Biochemist: The target is the phosphonates import ATP-binding protein PhnC from Thiobacillus denitrificans: MSAISIQSVTKRFPNGFEALKGIDTEIQTGSFTVVLGPSGAGKSTLLRLMNGLETPTTGAVRIDGETVDGHRLRHIRSKVAMVFQQFNLVERLSVVTNVLTGRLAQRSWVGSVFYLFRQEDLGIAREALARVGLTDKAWSRADKLSGGQQQRVGIARALAQRPKVILADEPVASLDPVSSEEIMALLREICDRDGITVVVNLHQVDLAKRFADRIIGMNAGRVVFDGTPAELSAQALRTIYQREGIEDDTSLDLALAYA

The starting nanobody, numbered sequentially along its chain, is: QVQLVESGGGSVQAGGSLRLSCAASGTLSKYFVVGWFRQAPGKEREGVAALITILGKTYYADSVKGRFTVSLDNAKNTVYLQMNSLKPEDTALYYCAAAEDLAPFYRDDDDEIYWGQGTQVTVSA

Modelled complex:
């Protein structure tokens, strides 16, 4: 069963830049997929199409069998949660309030604000904080946390949405190596235990190889690799990270060093 | 600490309208939630309407949905409650409130909720 279907998708921005040049892929329900590639390969554009932050120029995107368009955006967004590179927390607010924004943005407005503040949403937020190991930080301000802890709050906010899909856009790019491994392990656990489909953009080949069920390699708006971590050879990495006409490519050097 | 001063209360016949204002001594948009509560004689204070500032979303008690509208004018540091189709059961002392976070509502920590002194609304049958 496919959780995400990308059907012949292109994306061209008004300035003429073609970010995606014909993408066909399907993401299986409950799978952990990593998207690799250099800057400008189209990774973030692809994820933004999956949650409706971008609209395809041609082709279609489906979530749980439903086309992502303006008519269905509220319904699609209830099923798809984002985890951001820069956390997107409100730093002056408490941890629990940041987590609660995942509930408040998604709820029907038939209830009173004071019912929401005092009962069921707090329970959901506490459960999400327990899943990420931050129960004792619920009342602390978000800006008092380490970057790794702030990303855990972002993941808790995503969990509080009760999503079917989590899309993580470079979730470890701003973190130290230990925190990066902890965040990837947490996302893996969520995928495994809750059956939530996870798609993660990464630059770190070693993390992709350790945590993914499947790796999609992108270059210049195209899928150039699609396989298991075991199939990610040195040649596959050269294809993913090769830049046409550029001889000094630090991304390729780093990818090969960590392969 | 913000100081909140309500105005616009008064007496009105059922079916009438009133607009309450709550002027703030400081920047209201810095507060995560601003809103209105009311207290009828012999009853506990209840929430009427709230605005979650960063989300731009409004919430209403079931008893006032469709009749009341809350809004914030950042330029004037004033939150408003437009009350239409008033009923005798809307008679109460109306308070404006602001909080920097949702946590005080869950911890029953009223000291972190900033309250106005209230303005009386009386609706005659």
């Amino acid at each position: 069963m496919s959780a995400i279907s990308i059907q012949s998708v292109t994306k061209r921005f008004p300035n003429g830049f073609e970010a995606l040049k014909g993408i066909d892929t399907e993401i299986q329900t409950g799978s952990f997929t990593v998207v690799l590639g250099p800057s400008g390969a189209g990774k973030s554009t692809l994820l933004r199409l999956m949650n409706g932050l971008e609209t395809p120029t041609t082709g279609a995107v489906r979530i749980d069998g439903e086309t992502v368009d303006g008519h269905r955006l509220r319904h699609i967004r209830s099923k798809v949660a984002m985890v951001f590179q820069q956390f997107n927390l409100v730093e002056r607010l408490s941890v629990v309030t940041n987590v609660l924004t995942g509930r408040l943005a998604q709820r029907s407005w038939v209830g009173s604000v004071f019912y929401l503040f005092r009962q069921e949403d707090l329970g959901i937020a506490r459960e999400a904080l327990a899943r990420v190991g931050l129960t004792d930080k619920a009342w602390s301000r978000a800006d008092k946390l380490s970057g790794g802890q702030q990303q855990r709050v972002g993941i808790a906010r995503a969990l509080a949405q009760r999503p079917k899909v989590i899309l993580a856009d470079e979730p470890v790019a701003s973190l130290d190596p230990v925190s990066s491994e902890e965040i990837m392990a947490l996302l893996r656990e969520i995928c495994d235990r809750d059956g939530i489909t996870v798609v993660v953009n990464l630059h770190q080949v070693d993390l992709a190889k350790r945590f993914a069920d499947r790796i999609i390699g992108m270059n210049a708006g195209r899928v150039v690799f699609d396989g298991t971590p075991a199939e990610l050879s040195a040649q596959a990495l050269r294809t993913i990270y090769q830049r046409e006409g550029i001889e000094d490519d630090t991304s390729l050097d780093l990818a090969l060093a960590y392969a | 600490q913000v100081q909140l001063v309500e105005s616009g209360g008064g007496s009105v016949q059922a079916g009438g309208s009133l607009r309450l204002s709550c002027a703030a001594s400081g920047t209201l948009s810095k507060y995560f939630v601003v809103g209105w509560f009311r207290q009828a004689p012999g009853k506990e204070r209840e929430g009427v309407a709230a605005l979650i500032t960063i989300l731009g979303k409004t919430y209403y008690a079931d008893s006032v949905k469709g009749r009341f509208t809350v809004s914030l004018d950042n330029a004037k540091n004033t939150v408003y409650l437009q009350m239409n189709s008033l009923k005798p059961e809307d008679t109460a002392l109306y308070y404006c409130a602001a909080a920097e976070d949702l946590a005080p509502f869950y911890r029953d920590d009223d000291d972190e909720i900033y309250w106005g002194q209230g303005t009386q609304v009386t609706v005659s049958a």

Structural biologist: All structures here are computed, so every effect on binding is a prediction rather than a measurement.

Biochemist: What does Y106A do to the nanobody?

Structural biologist: Predicted binding is reduced. In CDR3, Y106 rests against the target's L100, F117 and L122 and hydrogen-bonds to the F117 backbone. Alanine leaves no reliable placement, probably because a methyl group cannot span that hydrophobic patch. The starting design stays as the incumbent, the best so far.

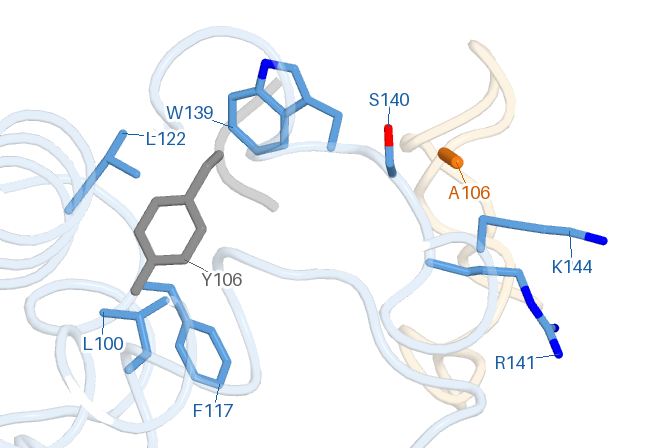
Y106A overlaid on the earlier pose near target L100, F117 and L122, with the old side chain gray, the new one orange and target residues blue. Dashes in these pictures mark polar contacts in a single prediction; the discussion ignores those that don't recur across predictions.

Biochemist: How does I52D + L102F fare?

Structural biologist: It brings a large predicted loss, and the binding mode becomes uncertain. I52 in CDR2 touches target F117, while L102 in CDR3 nestles against target T97, L100 and F117. A charge on a greasy surface or an oversized ring could each be responsible.

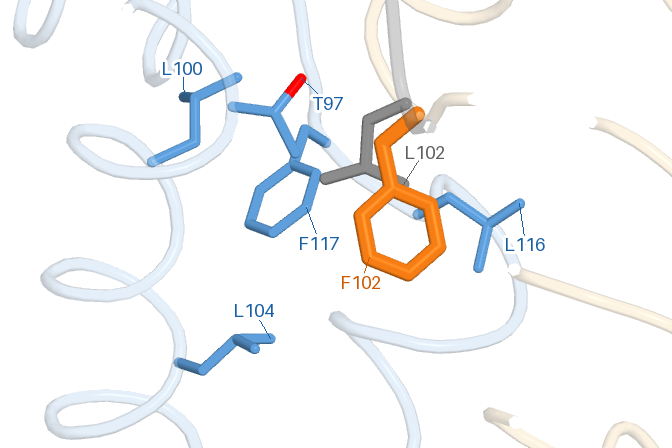
L102F with target T97, L100 and F117.

Biochemist: And K30E + L102Y?

Structural biologist: Predicted binding is sharply reduced, with no dependable pose. K30 in CDR1 bonds to target R92 through its backbone, which glutamate could in principle do too. That casts suspicion on the bulky tyrosine at 102, though the charge reversal is not ruled out.

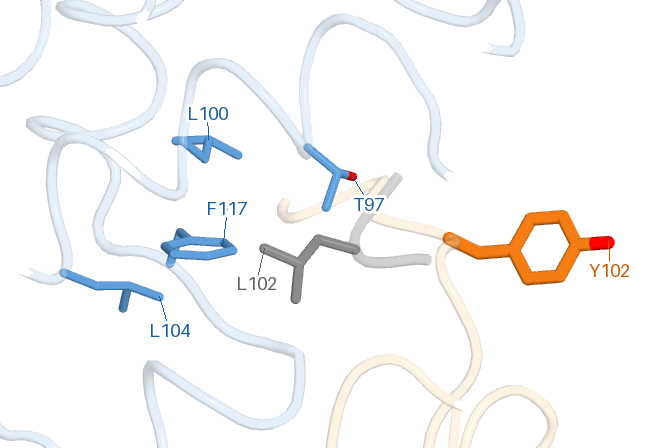
L102Y beside target T97, L100 and F117.

Biochemist: What about K57W + D101S?

Structural biologist: A large predicted loss. K57 in CDR2 only grazes target L104 and A105, but D101 in CDR3 hydrogen-bonds to target S94, including its backbone, and to T97. Serine is shorter and uncharged, so it may fail to hold that network. The variant has no settled placement, and tryptophan could share the blame.

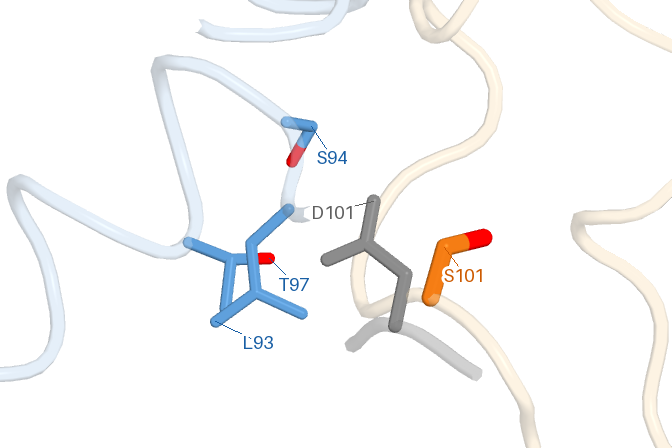
D101S superimposed on the earlier pose, with target L93, S94 and T97.

Biochemist: What happens with D101V alone?

Structural biologist: Predicted binding is greatly reduced, and the complex is poorly defined. Valine's side chain cannot accept hydrogen bonds from target S94 and T97. This edit stands alone, so it supports the inference that the aspartate is a polar anchor.

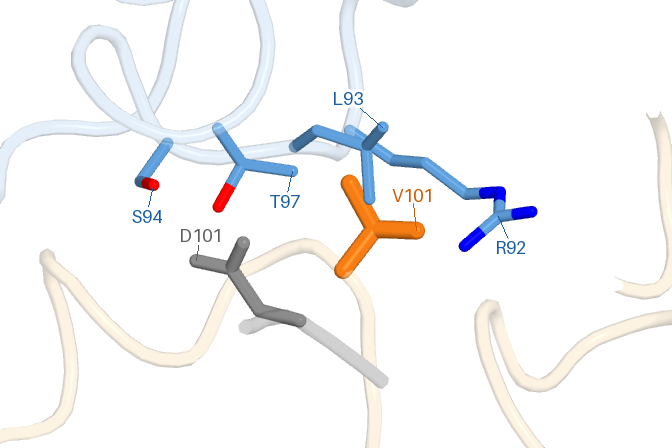
D101V placed on the earlier pose, near target S94 and T97.

Biochemist: How does Y59W compare with the incumbent?

Structural biologist: Predicted binding is reduced. Y59 in CDR2 leans on target L116, whereas tryptophan lies against G111, S112 and V113 instead. The larger ring may fit less well beside L116, and its new partners apparently do not compensate.

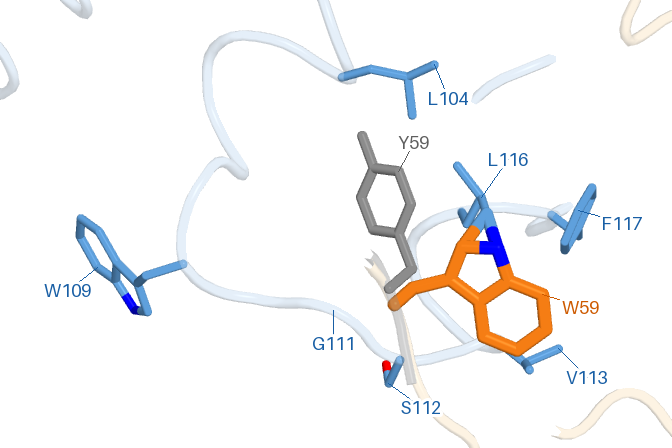
Y59W with target G111, S112, V113 and L116.

Biochemist: What comes of K30W + D108W?

Structural biologist: Predicted binding is essentially unchanged. W30 keeps the backbone bond to target R92 and also rests against it. Position 108 in CDR3, previously without a steady partner, now reaches target F114. Meanwhile the nanobody's F37, A50 and Y59 lose touch with target F114, V113 and L116, respectively. Gains and losses seem to cancel, and neither edit is kept.

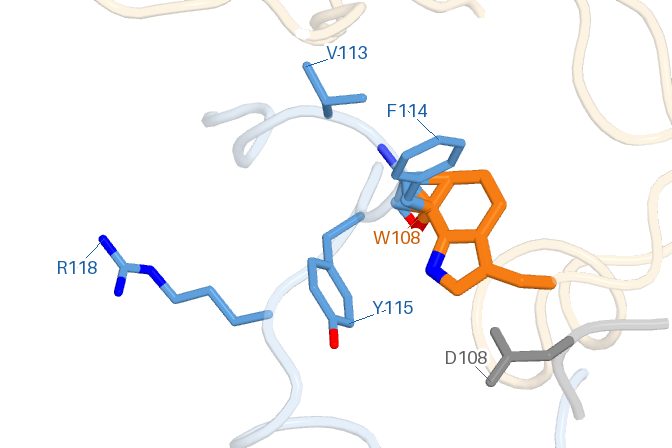
D108W near target V113 and F114.

Biochemist: And L102I + Y106H?

Structural biologist: The predicted loss is large, and no trustworthy arrangement emerges. Both original residues cover target L100 and F117. Isoleucine branches closer to the backbone than leucine, and histidine is smaller and more polar than tyrosine, so either could spoil the fit.

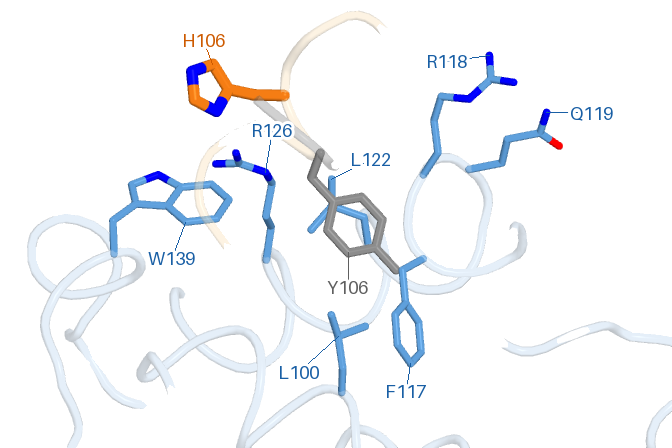
Y106H with target L100, F117 and L122.

Biochemist: What does Y59H give?

Structural biologist: A predicted loss. Histidine meets target W109 instead of L116, and the nanobody's A50 loses target V113. A smaller, more polar ring may be a poorer match for this hydrophobic stretch.

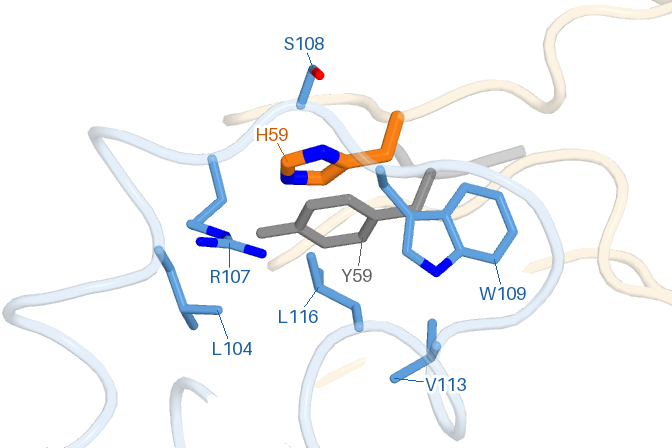
Y59H among target W109, V113 and L116.

Biochemist: How about F32V + F105Q?

Structural biologist: Predicted binding is heavily reduced, leaving the pose in doubt. F32 in CDR1 covers target L93 and T97, and F105 in CDR3 sits against target F114 and F117. Shrinking one and making the other polar probably strips away useful hydrophobic surface, but their shares cannot be separated.

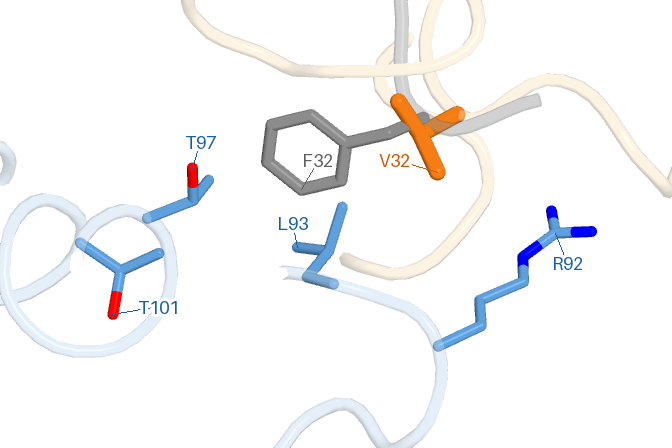
F32V next to target L93 and T97.

Biochemist: What is the result of I54L + F105Y?

Structural biologist: Predicted binding is reduced. I54 in CDR2 touches target V90, and leucine only rearranges its branching. Tyrosine at 105 adds a hydroxyl near the target's phenylalanines, which may be costly to bury. Without a credible pose, neither edit can be singled out.

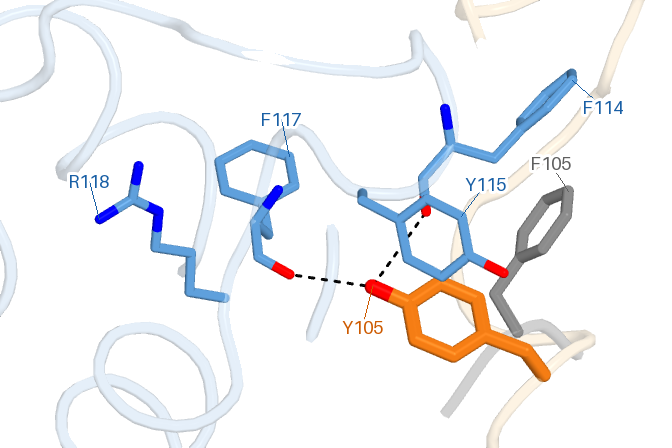
F105Y beside target F114 and F117.

Biochemist: And I54L + Y59F?

Structural biologist: Predicted binding is improved, and this becomes the incumbent. L54 still touches target V90, while F59 trades target L116 for L104, G111, S112 and V113. The nanobody's K57 gains a hydrogen bond to the target's R107 backbone, and framework F37 shifts from target F114 to F117. Binder A50 loses target V113, and Y106 loses its bond to the F117 backbone.

Tryptophan also reaches target G111 through V113 yet fares worse, so those contacts alone do not explain the gain. A compact, nonpolar ring may suit the site, but neither edit is tested alone. Since L54 is tolerated here, F105Y looks the likelier culprit in the previous round.

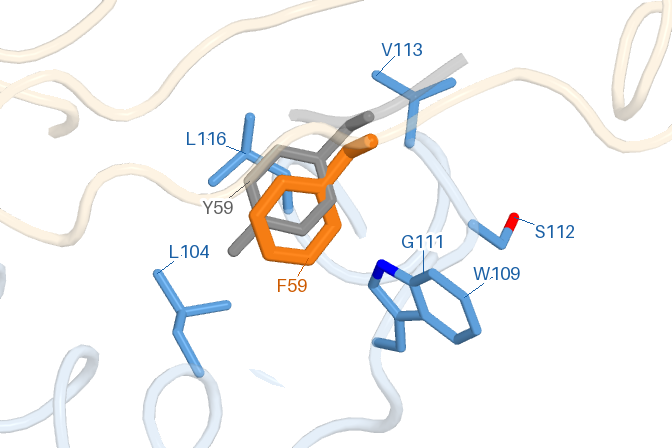
Y59F with target L104, G111, S112 and V113.

Biochemist: On that background, what does L102F + A103K do?

Structural biologist: It gives a large predicted loss, with no clear binding mode. In the incumbent, L102 sits against target T97 and L116 and bonds to T97 through its backbone, while A103 in CDR3 touches target W139. The ring or the long, charged lysine could crowd this spot. Every replacement of L102 so far accompanies a large loss, though always alongside another edit.

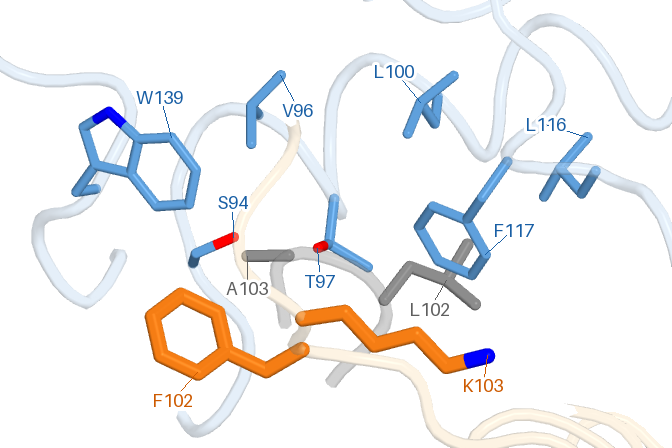
L102F + A103K near target T97, L116 and W139.

Biochemist: What about A50I?

Structural biologist: A predicted gain, and the edit is carried forward. A50 in CDR2 only brushes target V113 and L116, whereas isoleucine packs against L116, plausibly filling a hydrophobic gap. Binder F59 now reaches L116 too, framework D62 hydrogen-bonds to target S112, and L102 regains target L100. Binder F37 and F59 give up target F117 and L104, respectively, but the gain traces to this one edit.

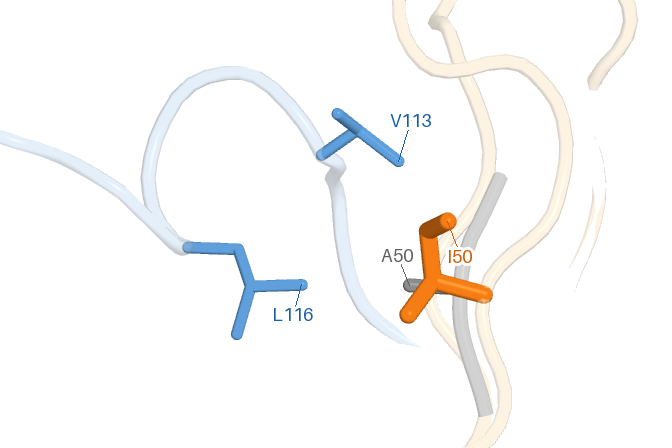
A50I with target V113 and L116.

Biochemist: How does K57I + E100V fare?

Structural biologist: Predicted binding is about the same, so the incumbent stands. K57 hydrogen-bonds to the backbone of target L104, A105 and R107 and lies against W109, while isoleucine keeps only the W109 contact. Position 100 in CDR3 stays at the fringe, near target L93, and binder I52 loses target L116. The contacts do not explain why these losses cost so little.

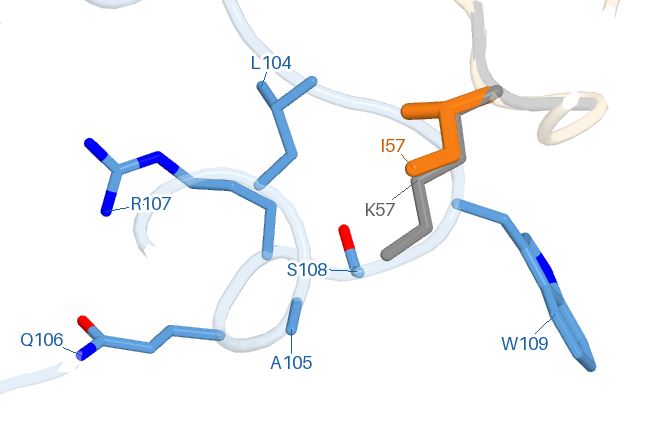
K57I beside target L104, A105, R107 and W109.

Biochemist: And Y106S?

Structural biologist: Predicted binding is strongly reduced, and the placement becomes unreliable. In the incumbent, Y106 spans target L100, F117, R118 and L122 and hydrogen-bonds to the L116 backbone. Serine retains a hydroxyl but lacks the ring and its reach. Together with the alanine result, this suggests the position needs aromatic bulk.

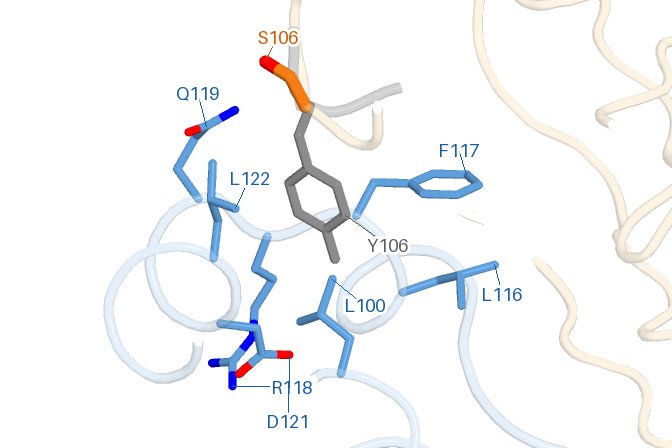
Y106S laid over the earlier pose, with target L100, F117, R118 and L122.

Biochemist: Which design comes out best overall?

Structural biologist: The one carrying A50I + I54L + Y59F. It shows a large predicted gain over the start, with moderate confidence in the modelled interface. Its sequence is: QVQLVESGGGSVQAGGSLRLSCAASGTLSKYFVVGWFRQAPGKEREGVAILITLLGKTFYADSVKGRFTVSLDNAKNTVYLQMNSLKPEDTALYYCAAAEDLAPFYRDDDDEIYWGQGTQVTVSA

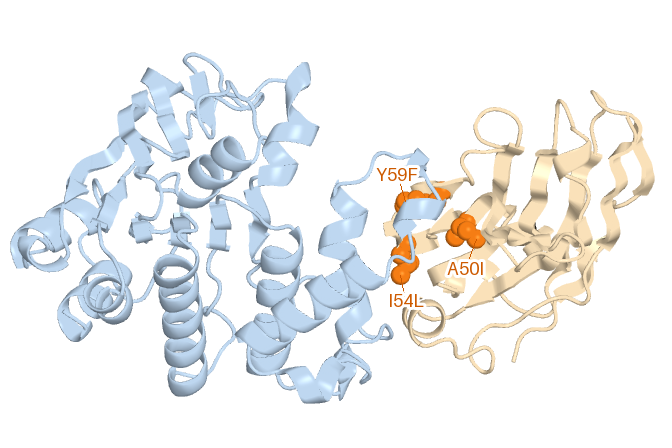
The whole final complex, with the target pale blue, the nanobody pale orange and the side chains changed by A50I + I54L + Y59F as orange spheres.

Biochemist: So what does this target want from a binder?

Structural biologist: The predictions favor a CDR3 with aspartate at 101 bonding to target S94 and T97, and tyrosine at 106 covering the patch around target L100, F117 and L122. Single edits support both. They also favor keeping L102 and F105 against target F117, a small A103 beside target W139, and F32 over target L93 and T97, although that evidence comes from paired edits.

In CDR2, they favor isoleucine at 50 against target L116, with phenylalanine at 59 and leucine at 54 supported as a pair. Binder T58 and Y60 form backbone hydrogen bonds along the target's W109 to V113 stretch, an untested pairing that seems worth preserving. Binder positions 30, 57, 100 and 108 appear more forgiving, but the extra bulk or hydrophobicity tried there brings no predicted gain.

The predictions argue against shrinking Y106, removing the D101 carboxylate, or putting tryptophan or histidine at 59. More tentatively, they disfavor reshaping L102 or adding polar groups at binder positions 52 and 105, which face the target's hydrophobic surface.